Substitutions in a minibinder against RlmB

The target was the 23S rRNA (guanosine(2251)-2'-O)-methyltransferase RlmB from Acidobacteriota.

Target sequence: MKHRRSHNNTQPSGGEARGGRSRSAKESPDERDGRDPARAGGTRRPARGESETVRERAPSKAVQPKAVQSSKQADHSRYTNKSRREDSPRREDSPGRGQSLAREGSPGPSDSDGAHVFGVQPVLEMLRAGLRPVERITVAEGTHESRLHEIIELARGAGVPVRRVPRTELQRMVLGTNHQGVVATVAAARYRQTDELLDALSARVGTLDPPLALVLDGVEDPRNLGAIIRTAECAGAHGIFVPERRAAGLTETVAKAAAGALEYVPVARAANVVRLVEELKGRGVWTIGTSAEARTVYTGWDWTQPSALLLGGEGEGLRRLVREHCDVLVSIPLLGKIESLNVSVAAGVILYEAVRQRTAAREAAYKHGRKEMMNDE

Starting minibinder sequence: MTEKEALLAYLDLAIEFQERRLRRFIESGGNPEQYNPKNPEDHIKTAKIVLEFLKKRREEVRRL

Here is the predicted structure of the unmutated complex.
């Protein structure tokens, strides 16, 4: 006997959609006000998915973005001063915009589309600072820079491989820059090992900063992924898991959208999201899935508990088997006619409810301990 | 207030809250509107695991 108290719940419609149809509102003239849920009823969930017409797969690196225009920053960086004409134009001027175009159009020769840092001193400073992950240092054969020894030692200490190549190859990589025979390829970010992140989460259970993690199932737009990573860092989340497929990689586009958060929030891959959900549970972390049909609103979960928030892709949300394995499902109420939020916005809404709850709980615990020790004034 | 005292106060509240949730879940037979109904026994297992972690941590902190 299951009782649903007929939970048909619920939705009081208000939404409606009912009868009225005849009024053919088809023309929603304007009414700008569209309250009517016209939609409600017609909620067709058109997966926003079509956007995914994208195909990407491109193994991991999409492309050039960087190179796009923006590459200028890189290092054009003033090094231009030297070449640039700003002072004496000339022939080899990179004048040409061509140069910038070339830069933009060609970096692609190397398959790796990562950003590059050129020149002995800039590479040395990057390694000394240790703020950005380095995928590799490339050195042209025959380079005689005295500081190259220090670069090699720093790279060795950081586990960064050093590769020596013919000078012509290195020239093709960086097209006209003053590289002095040394180039560092910056990784956009590195994935943390899955078990290491799981262990780090479990170690936070029972502390004043309990686990808060995200599991993304099907988030493929790099801008959404970067925004989610940025928001997670701001909210104090401790890590993010992404599936090996149906996910944007940690490309330069993602890193740019994440605005530096990849330096602080670890991201790990999961080969099987359902198994990851079960691993989280075994490590003392509640799993909270999102579903538009969930009757519990996201504010109804106690986010002060060890929690992993699961978010699905734009089209179908969490896959059914993933959703079925979550401990709890929550929804964000939508009051207008549009039937879904952007996934990065949904992440922000829920993460900052967790922030609100956790902040309140810390204040309450602090006041409780104070009363136990002193008079109540 | 010391950091140890703040952590113990937090742990006491978290444990009490979690025990209350577990008790309500068991007494109500599991409320599917608040918990995923696919596998109610897994919910009980998760709750017990979380409580066990919290209680062990409280004991560790008490010994510091």
């Amino acid at each position: 006997m299951k009782h649903r108290r007929s939970h048909n719940n619920t939705q009081p419609s208000g939404g409606e959609a009912r009868g009225g149809r005849s009024r053919s509102a088809k023309e929603s003239p304007d009414e700008r006000d569209g309250r009517d849920p016209a939609r409600a009823g017609g909620t067709r969930r058109p997966a926003r998915g079509e956007s995914e017409t994208v195909r990407e797969r491109a193994p991991s690196k999409a492309v050039q973005p960087k190179a796009v225009q923006s590459s200028k920053q890189a290092d054009h960086s003033r090094y231009t001063n030297k070449s640039r004409r700003e002072d004496s134009p000339r022939r080899e001027d990179s004048p040409g915009r061509g140069q910038s175009l070339a830069r933009e159009g060609s970096p692609g020769p190397s398959d790796s589309d990562g950003a590059h840092v050129f020149g002995v001193q800039p590479v040395l400073e990057m390694l000394r600072a240790g703020l950005r992950p380095v995928e590799r240092i490339t050195v042209a054969e025959g380079t005689h820079e005295s500081r190259l020894h220090e670069i090699i030692e720093l790279a060795r200490g950081a586990g960064v491989p050093v590769r020596r190549v013919p000078r012509t190859e290195l020239q093709r990589m960086v097209l006209g820059t003053n590289h002095q025979g040394v180039v560092a390829t910056v990784a956009a970010a590195r994935y943390r090992q899955t078990d290491e992140l799981l262990d780090a989460l479990s170690a936070r259970v029972g502390t004043l900063d309990p686990p808060l993690a995200l599991v993304l199932d099907g988030v493929e737009d790099p801008r959404n992924l970067g925004a989610i990573i940025r928001t997670a860092e701001c909210a104090g989340a401790h890590g993010i898991f992404v599936p090996e497929r149906r996910a944007a990689g940690l490309t330069e586009t993602v890193a740019k959208a994440a605005a530096g958060a990849l330096e602080y929030v670890p991201v790990a891959r999961a080969a099987n999201v359902v198994r990851l959900v079960e691993e989280l549970k075994g490590r003392g972390v509640w799993t909270i899935g999102t579903s538009a049909e969930a009757r519990t609103v996201y504010t109804g979960w106690d986010w002060t508990q060890p929690s992993a928030l699961l978010l699905g892709g734009e089209g179908e949300g969490l896959r059914r088997l993933v959703r079925e394995h979550c401990d709890v499902l929550v929804s964000i109420p939508l009051l207008g006619k549009i039937e879904s939020l952007n996934v990065s916005v949904a992440a922000g809404v829920i993460l900052y409810e967790a922030v609100r709850q956790r902040t309140a709980a810390r204040e309450a615990a602090y006041k409780h301990g104070r009363k136990e020790m002193m008079n109540d004034e | 207030m010391t950091e140890k005292e703040a952590l113990l106060a937090y742990l006491d509240l978290a444990i009490e809250f979690q025990e209350r949730r577990l008790r309500r879940f068991i007494e109500s037979g599991g409320n599917p509107e608040q918990y995923n109904p696919k596998n109610p026994e897994d919910h009980i297992k998760t709750a017990k695991i979380v409580l066990e972690f919290l209680k062990k941590r409280r004991e560790e902190v008490r010994r510091l």

All structures here were computer models of binder and target, and every outcome was predicted from them rather than measured.

The first step made T46D, V50Y and F53K in the binder's second helix. T46 had touched target W286 and hydrogen-bonded to D327, V50 lay against target G284, W286 and P306, and F53 against target V205, R283 and G284. The variant was expected to be a much weaker binder than the start. It had no reliable pose, but a carboxylate beside target D327 or crowding by the tyrosine could have contributed.

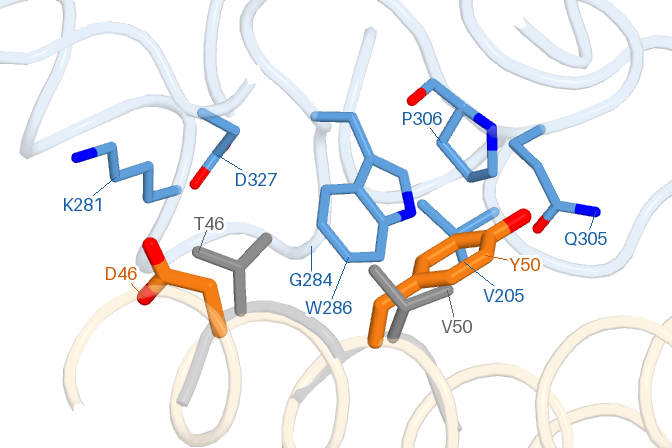
V50Y and T46D near target G284, W286, P306 and D327, with old side chains gray, new ones orange and target residues blue. Only one of the repeated predictions is pictured each time, with dashes for its possible hydrogen bonds; the text follows the consensus of the predictions, so the two can differ.

Next came Y10E, R21Y and R57K. Y10 had rested on target L208 and hydrogen-bonded to the T304 backbone, while R21 touched target W301 and R57 target G206. A weaker binder was expected, and its placement was uncertain. Losing the aromatic cover over target L208 was one possible cause.

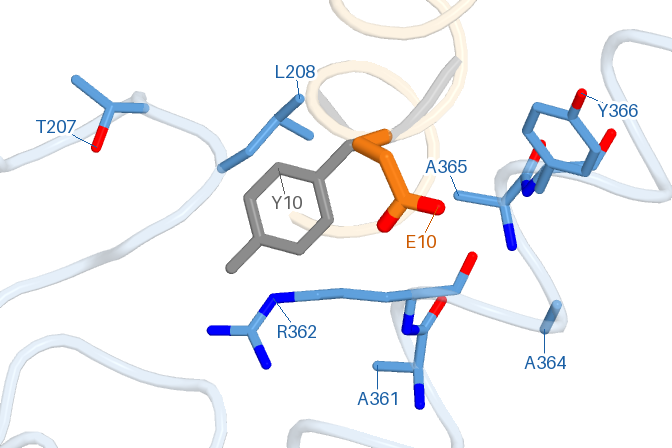
Y10E near target L208, R362 and A365.

Step three paired Y10R with A6V, where the first helix's alanine had only grazed target L208. Expected binding was about the same, and the start was retained. In a shifted pose, R10 lay against target L208 and A365 and hydrogen-bonded to the L208 backbone, though it approached the like-charged R362. V6 made only glancing contact. Arginine's long stem may have stood in for the ring.

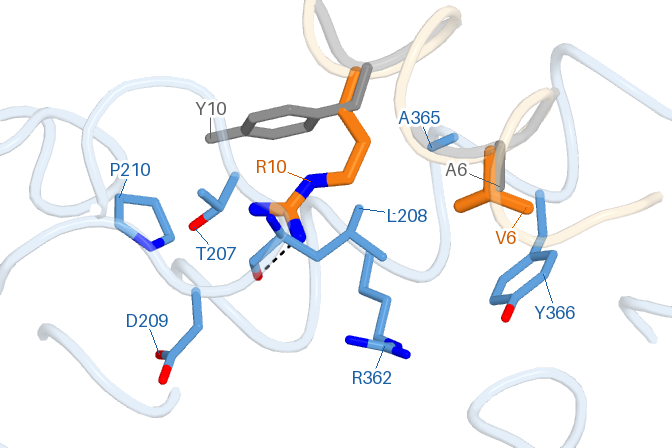
Y10R and A6V near target L208, R362, A365 and Y366.

A47V, I49V and R57D then altered second-helix residues that touched target W286, G282 and G206, respectively. This design was expected to be a far weaker binder. With no dependable pose, the cause stayed open, although valine suits helices poorly and might have been too bulky against target W286.

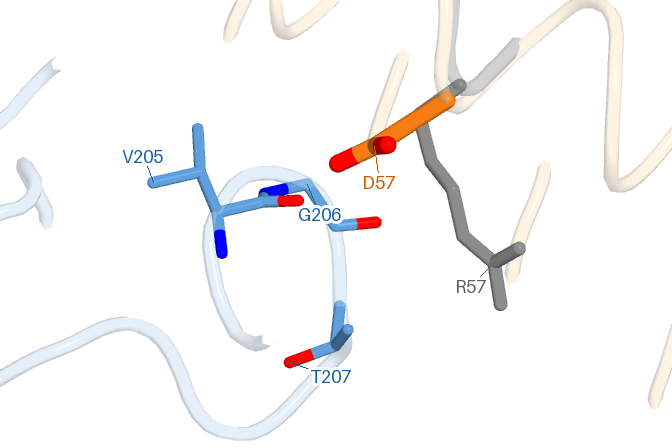
R57D near target V205, G206 and T207.

Step five combined Y10V, L11I and E33Y. Besides Y10's contacts with target L208 and T304, these involved L11's with target G206 and those of loop residue E33 with target R295 and T296. A much weaker binder was expected. The model settled on no clear pose; adjacent beta-branched residues may have strained the first helix.

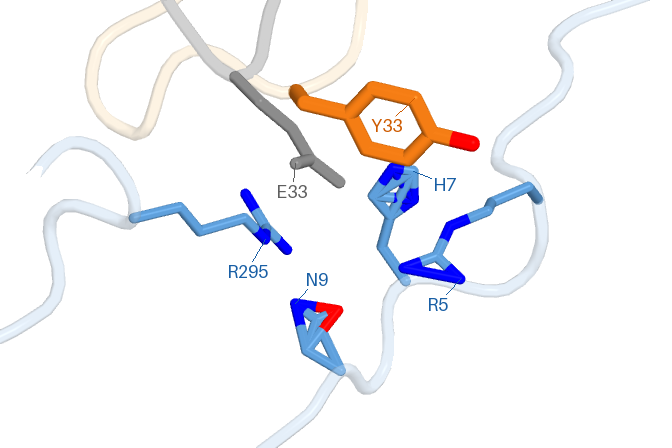
E33Y near target R295, R5, H7 and N9.

R21D and L54T followed, replacing the arginine on target W301 and a leucine that skimmed target V205 and G206. Expected binding hardly changed, so the start remained the best design so far. The pose moved, D21 had no lasting contact and T54 just reached target V205. R21's contact therefore seemed dispensable.

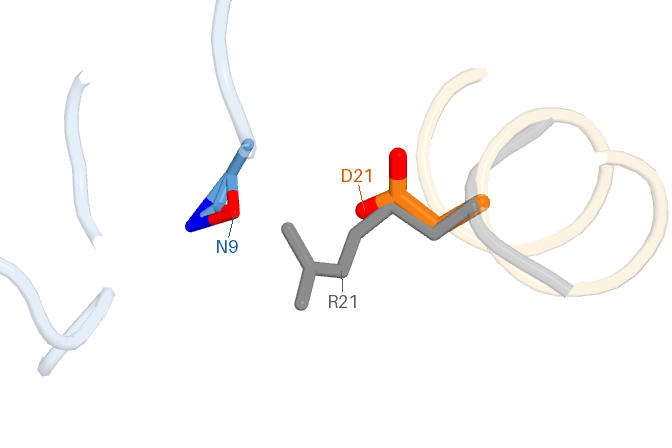
R21D near target N9.

Step seven made L7F, E33W and T46H. L7 had lain on target T207 and L208, E33 on target R295 and T296, and T46 on target W286 and D327. The result was expected to be a much weaker binder. All the new side chains were larger rings and might have crowded the interface, but no trustworthy pose was available to show it.

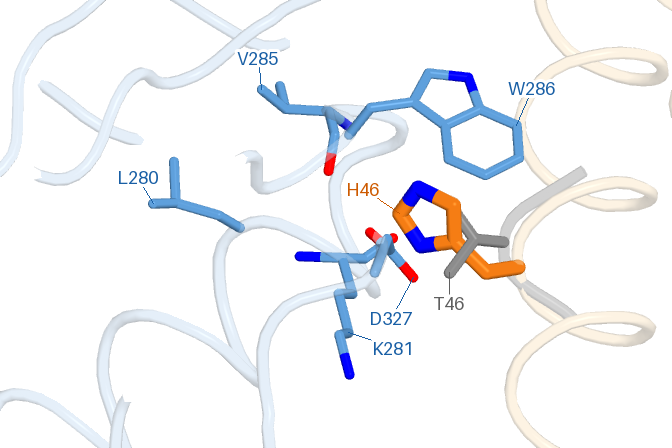
T46H near target K281, W286 and D327.

A6L, A9S and Q18N changed first-helix residues that made only light contact: A6 with target L208, A9 with target A365 and H368, and Q18 with target W286 and Q305. This variant was expected to be a much stronger binder and became the best design so far. L6 nestled against target L208, A365 and Y366. S9 hydrogen-bonded to the backbone of target A365 and G369, and N18 to target W286 and Q305. Filling a nonpolar gap and adding short polar anchors probably both helped, though their shares could not be separated.

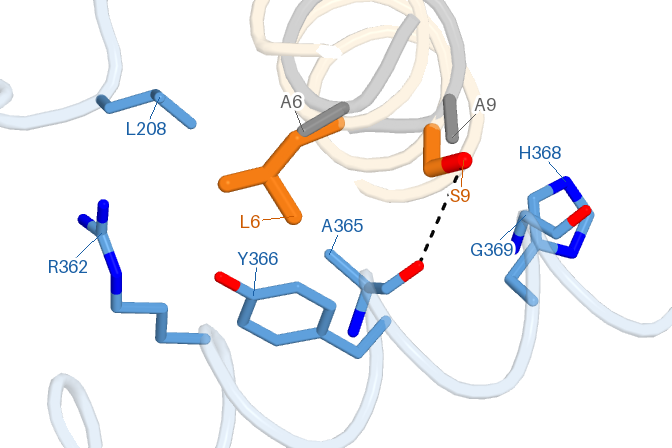
A9S and A6L near target L208, A365, Y366, H368 and G369.

On that design, step nine made M1E, L11H and A47S, at residues touching target G369, G206 and W286, respectively. A far weaker binder was expected. E1 lost steady contact, H11 hydrogen-bonded to the target G206 backbone, and S47 stayed on target W286. Binder Y10 also lost its hold on target G206 and T304. The new hydrogen bond apparently did not repay the swap of nonpolar side chains for polar ones.

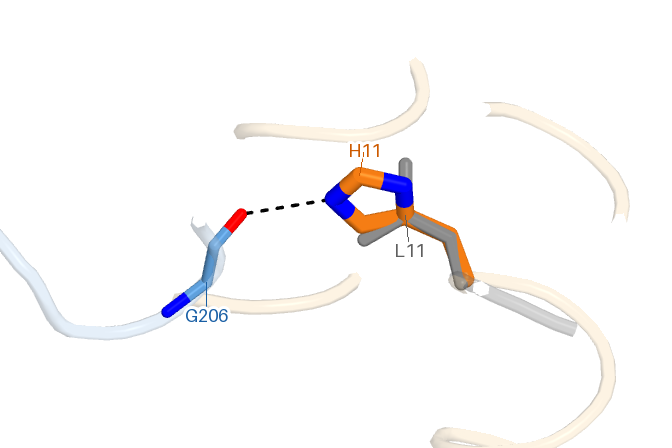
L11H near target G206.

Step ten introduced F17K, P37G and H43Y. F17 had lain on target W301, D302 and Q305, loop residue P37 had no steady contact, and H43 hydrogen-bonded to the target D327 backbone. The design was expected to be a stronger binder and was carried forward. K17 formed a salt bridge with target D302, as did binder R21, while Y43 rested on target W286 and V328 and G37 stayed clear. Charge pairing and aromatic packing plausibly outweighed the hydrogen bonds lost at binder positions 10, 18 and 43.

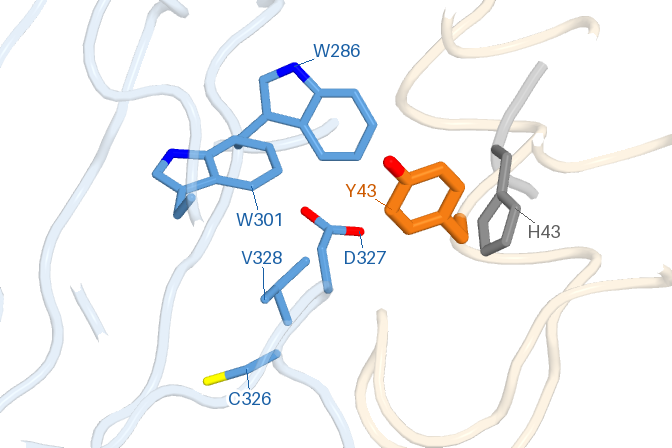
H43Y near target W286, D327 and V328.

T46L and F53K came next. T46 still touched target W286 and hydrogen-bonded to D327, and F53 still covered target V205, R283 and G284. A stronger binder was expected, making this the best design so far. L46 gave up the hydrogen bond but spread across target K281, G284, V285 and W286, suggesting that this site suited a flexible nonpolar side chain. K53 kept contact with target V205 and hydrogen-bonded to S202. Its presence here suggested that F53K alone did not explain the first step's result.

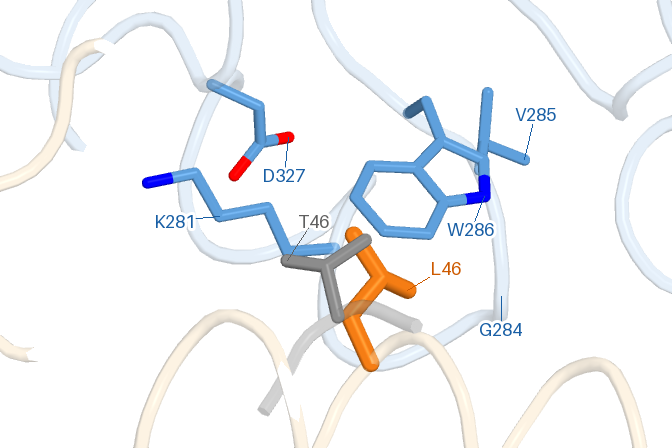
T46L near target K281, G284, V285, W286 and D327.

Step twelve made N36I, L46Y and R57N. Loop residue N36 had hydrogen-bonded to the backbone of target R323, C326 and D327, L46 filled the site beside target W286, and R57 hydrogen-bonded to the target A203 backbone. This was expected to be a weaker binder. In a shifted pose, I36 kept the main-chain bond to target D327 but lost those to R323 and C326, which isoleucine's side chain cannot make. Y46 lost target G284 and V285, and N57 bonded to target G206 instead. The lost loop bonds and poorer fit at 46 were the likeliest costs.

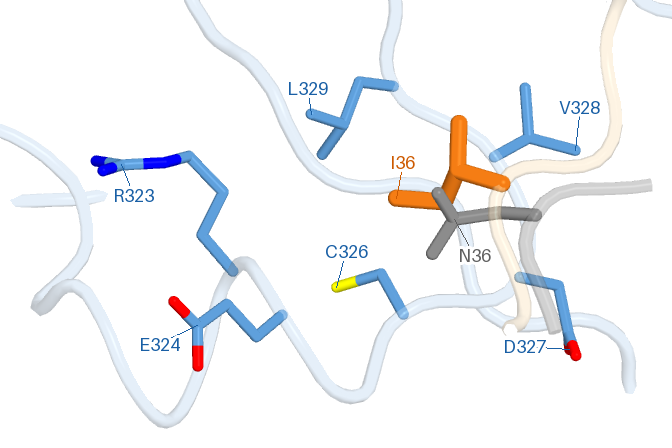
N36I near target R323, C326, D327 and L329.

D42S and V50I replaced an aspartate with no steady contact and the valine on target G284 and P306. The variant was expected to bind about as well and was not adopted. S42 brushed target K281, and I50 additionally reached target W286, so there seemed to be room for the extra carbon but little reward.

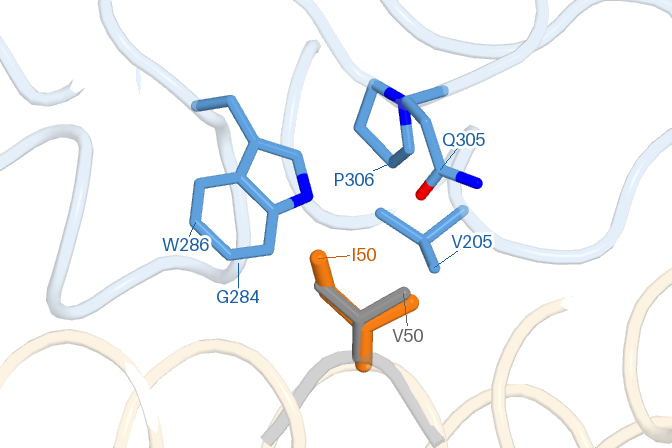
V50I near target G284, W286 and P306.

Step fourteen tried V50I with K38L and R57K. K38 had no lasting contact, while R57 touched target G206 and bonded to A203. Expected binding was essentially unchanged, and the substitutions were set aside. L38 remained free, I50 again reached target W286, and K57 kept only target G206, implying that the A203 bond was not essential.

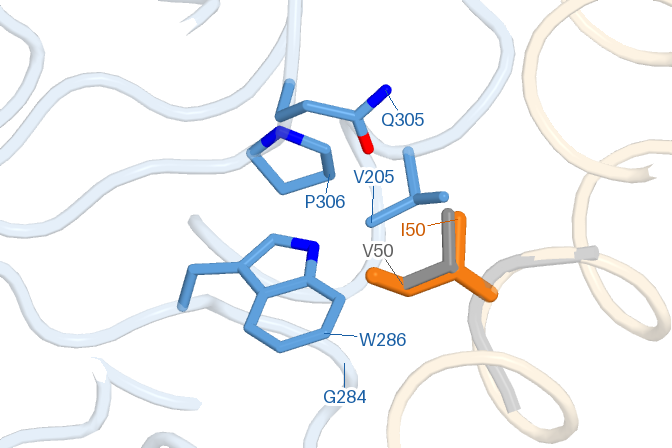
V50I beside target G284, W286, Q305 and P306.

Then came S9G, Y35L and L54I. S9 had hydrogen-bonded to target A365 and G369, loop residue Y35 lay on target D327, and L54 skimmed target V205 and G206. A much weaker binder was expected. G9 and L35 retained only faint contact, I54 remained peripheral, and binder N36 lost its main-chain bond to target D327. Both the first helix and the loop had probably been loosened.

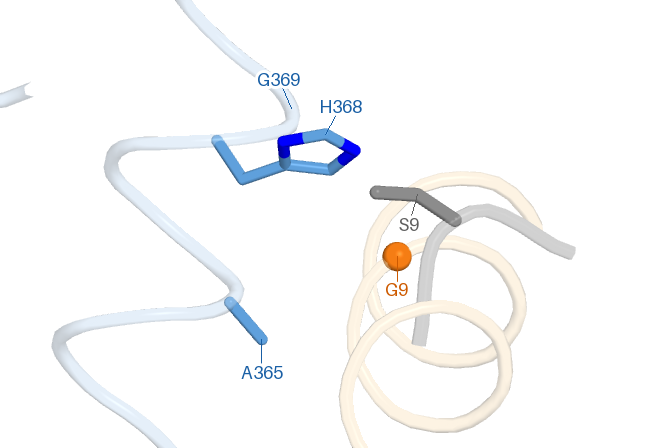
S9G near target A365, H368 and G369.

Step sixteen made R24E and N39P, at residues with no steady target contact. The design was expected to be neither a stronger nor a weaker binder and was not kept. Neither new residue engaged the target. The pose shifted, with binder Y35 gaining a hydrogen bond to target D327 as N36 lost one, perhaps an even trade.

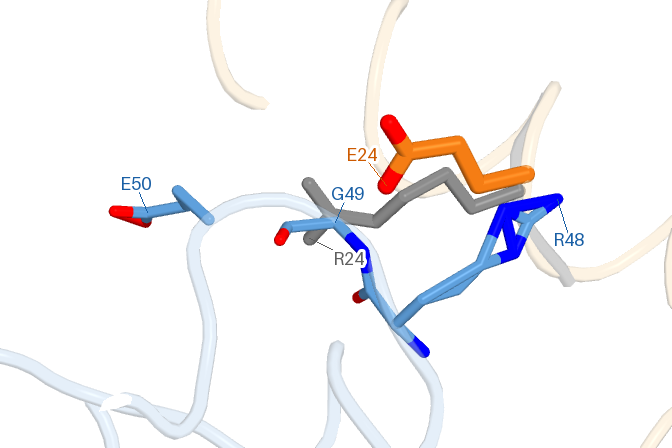
R24E near target R48, G49 and E50.

The best design overall came from step eleven and was expected to be a much stronger binder than the start. It carried A6L, A9S, F17K, Q18N, P37G, H43Y, T46L and F53K, and its interface was modeled with confidence.

Final sequence: MTEKELLLSYLDLAIEKNERRLRRFIESGGNPEQYNGKNPEDYIKLAKIVLEKLKKRREEVRRL

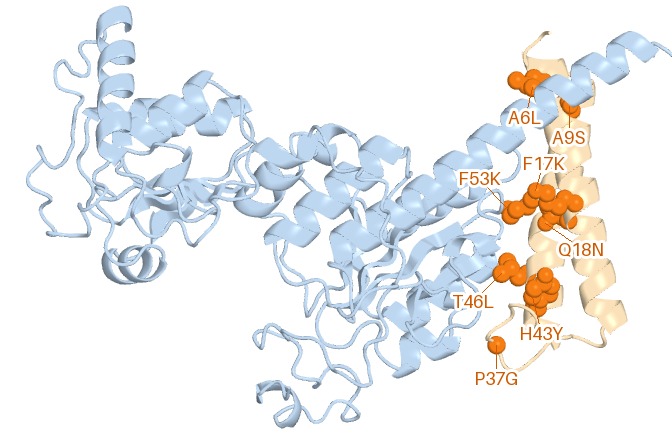
The final complex, with the target pale blue, the binder pale orange and side chains that differ from the start as orange spheres.

Against this target, the predictions favored nonpolar first-helix side chains (L6, L7, Y10 and L11) over the target's G206 to L208 stretch and A365 and Y366, although arginine was tolerated at 10. Short hydrogen-bonding residues suited position 9, facing target A365 and G369, and position 18, facing target Q305. A positive charge at 17 complemented target D302. In the loop, the favored arrangement kept Y35 on target D327 and N36 bonded to the target backbone around R323 to D327.

On the second helix, the models favored an aromatic residue at 43, leucine at 46, alanine at 47 and valine or isoleucine at 50, covering the surface around target G284, W286 and P306, with lysine at 53 reaching target S202. Binder positions 21, 24, 38, 39, 42 and 54 appeared tolerant. Designs expected to be weaker binders suggested avoiding aspartate or rings at 46, tyrosine at 50, glycine at 9, isoleucine at 36 and polar replacements at 1, 11 and 47. Because substitutions always came in groups, each of these preferences remained an inference.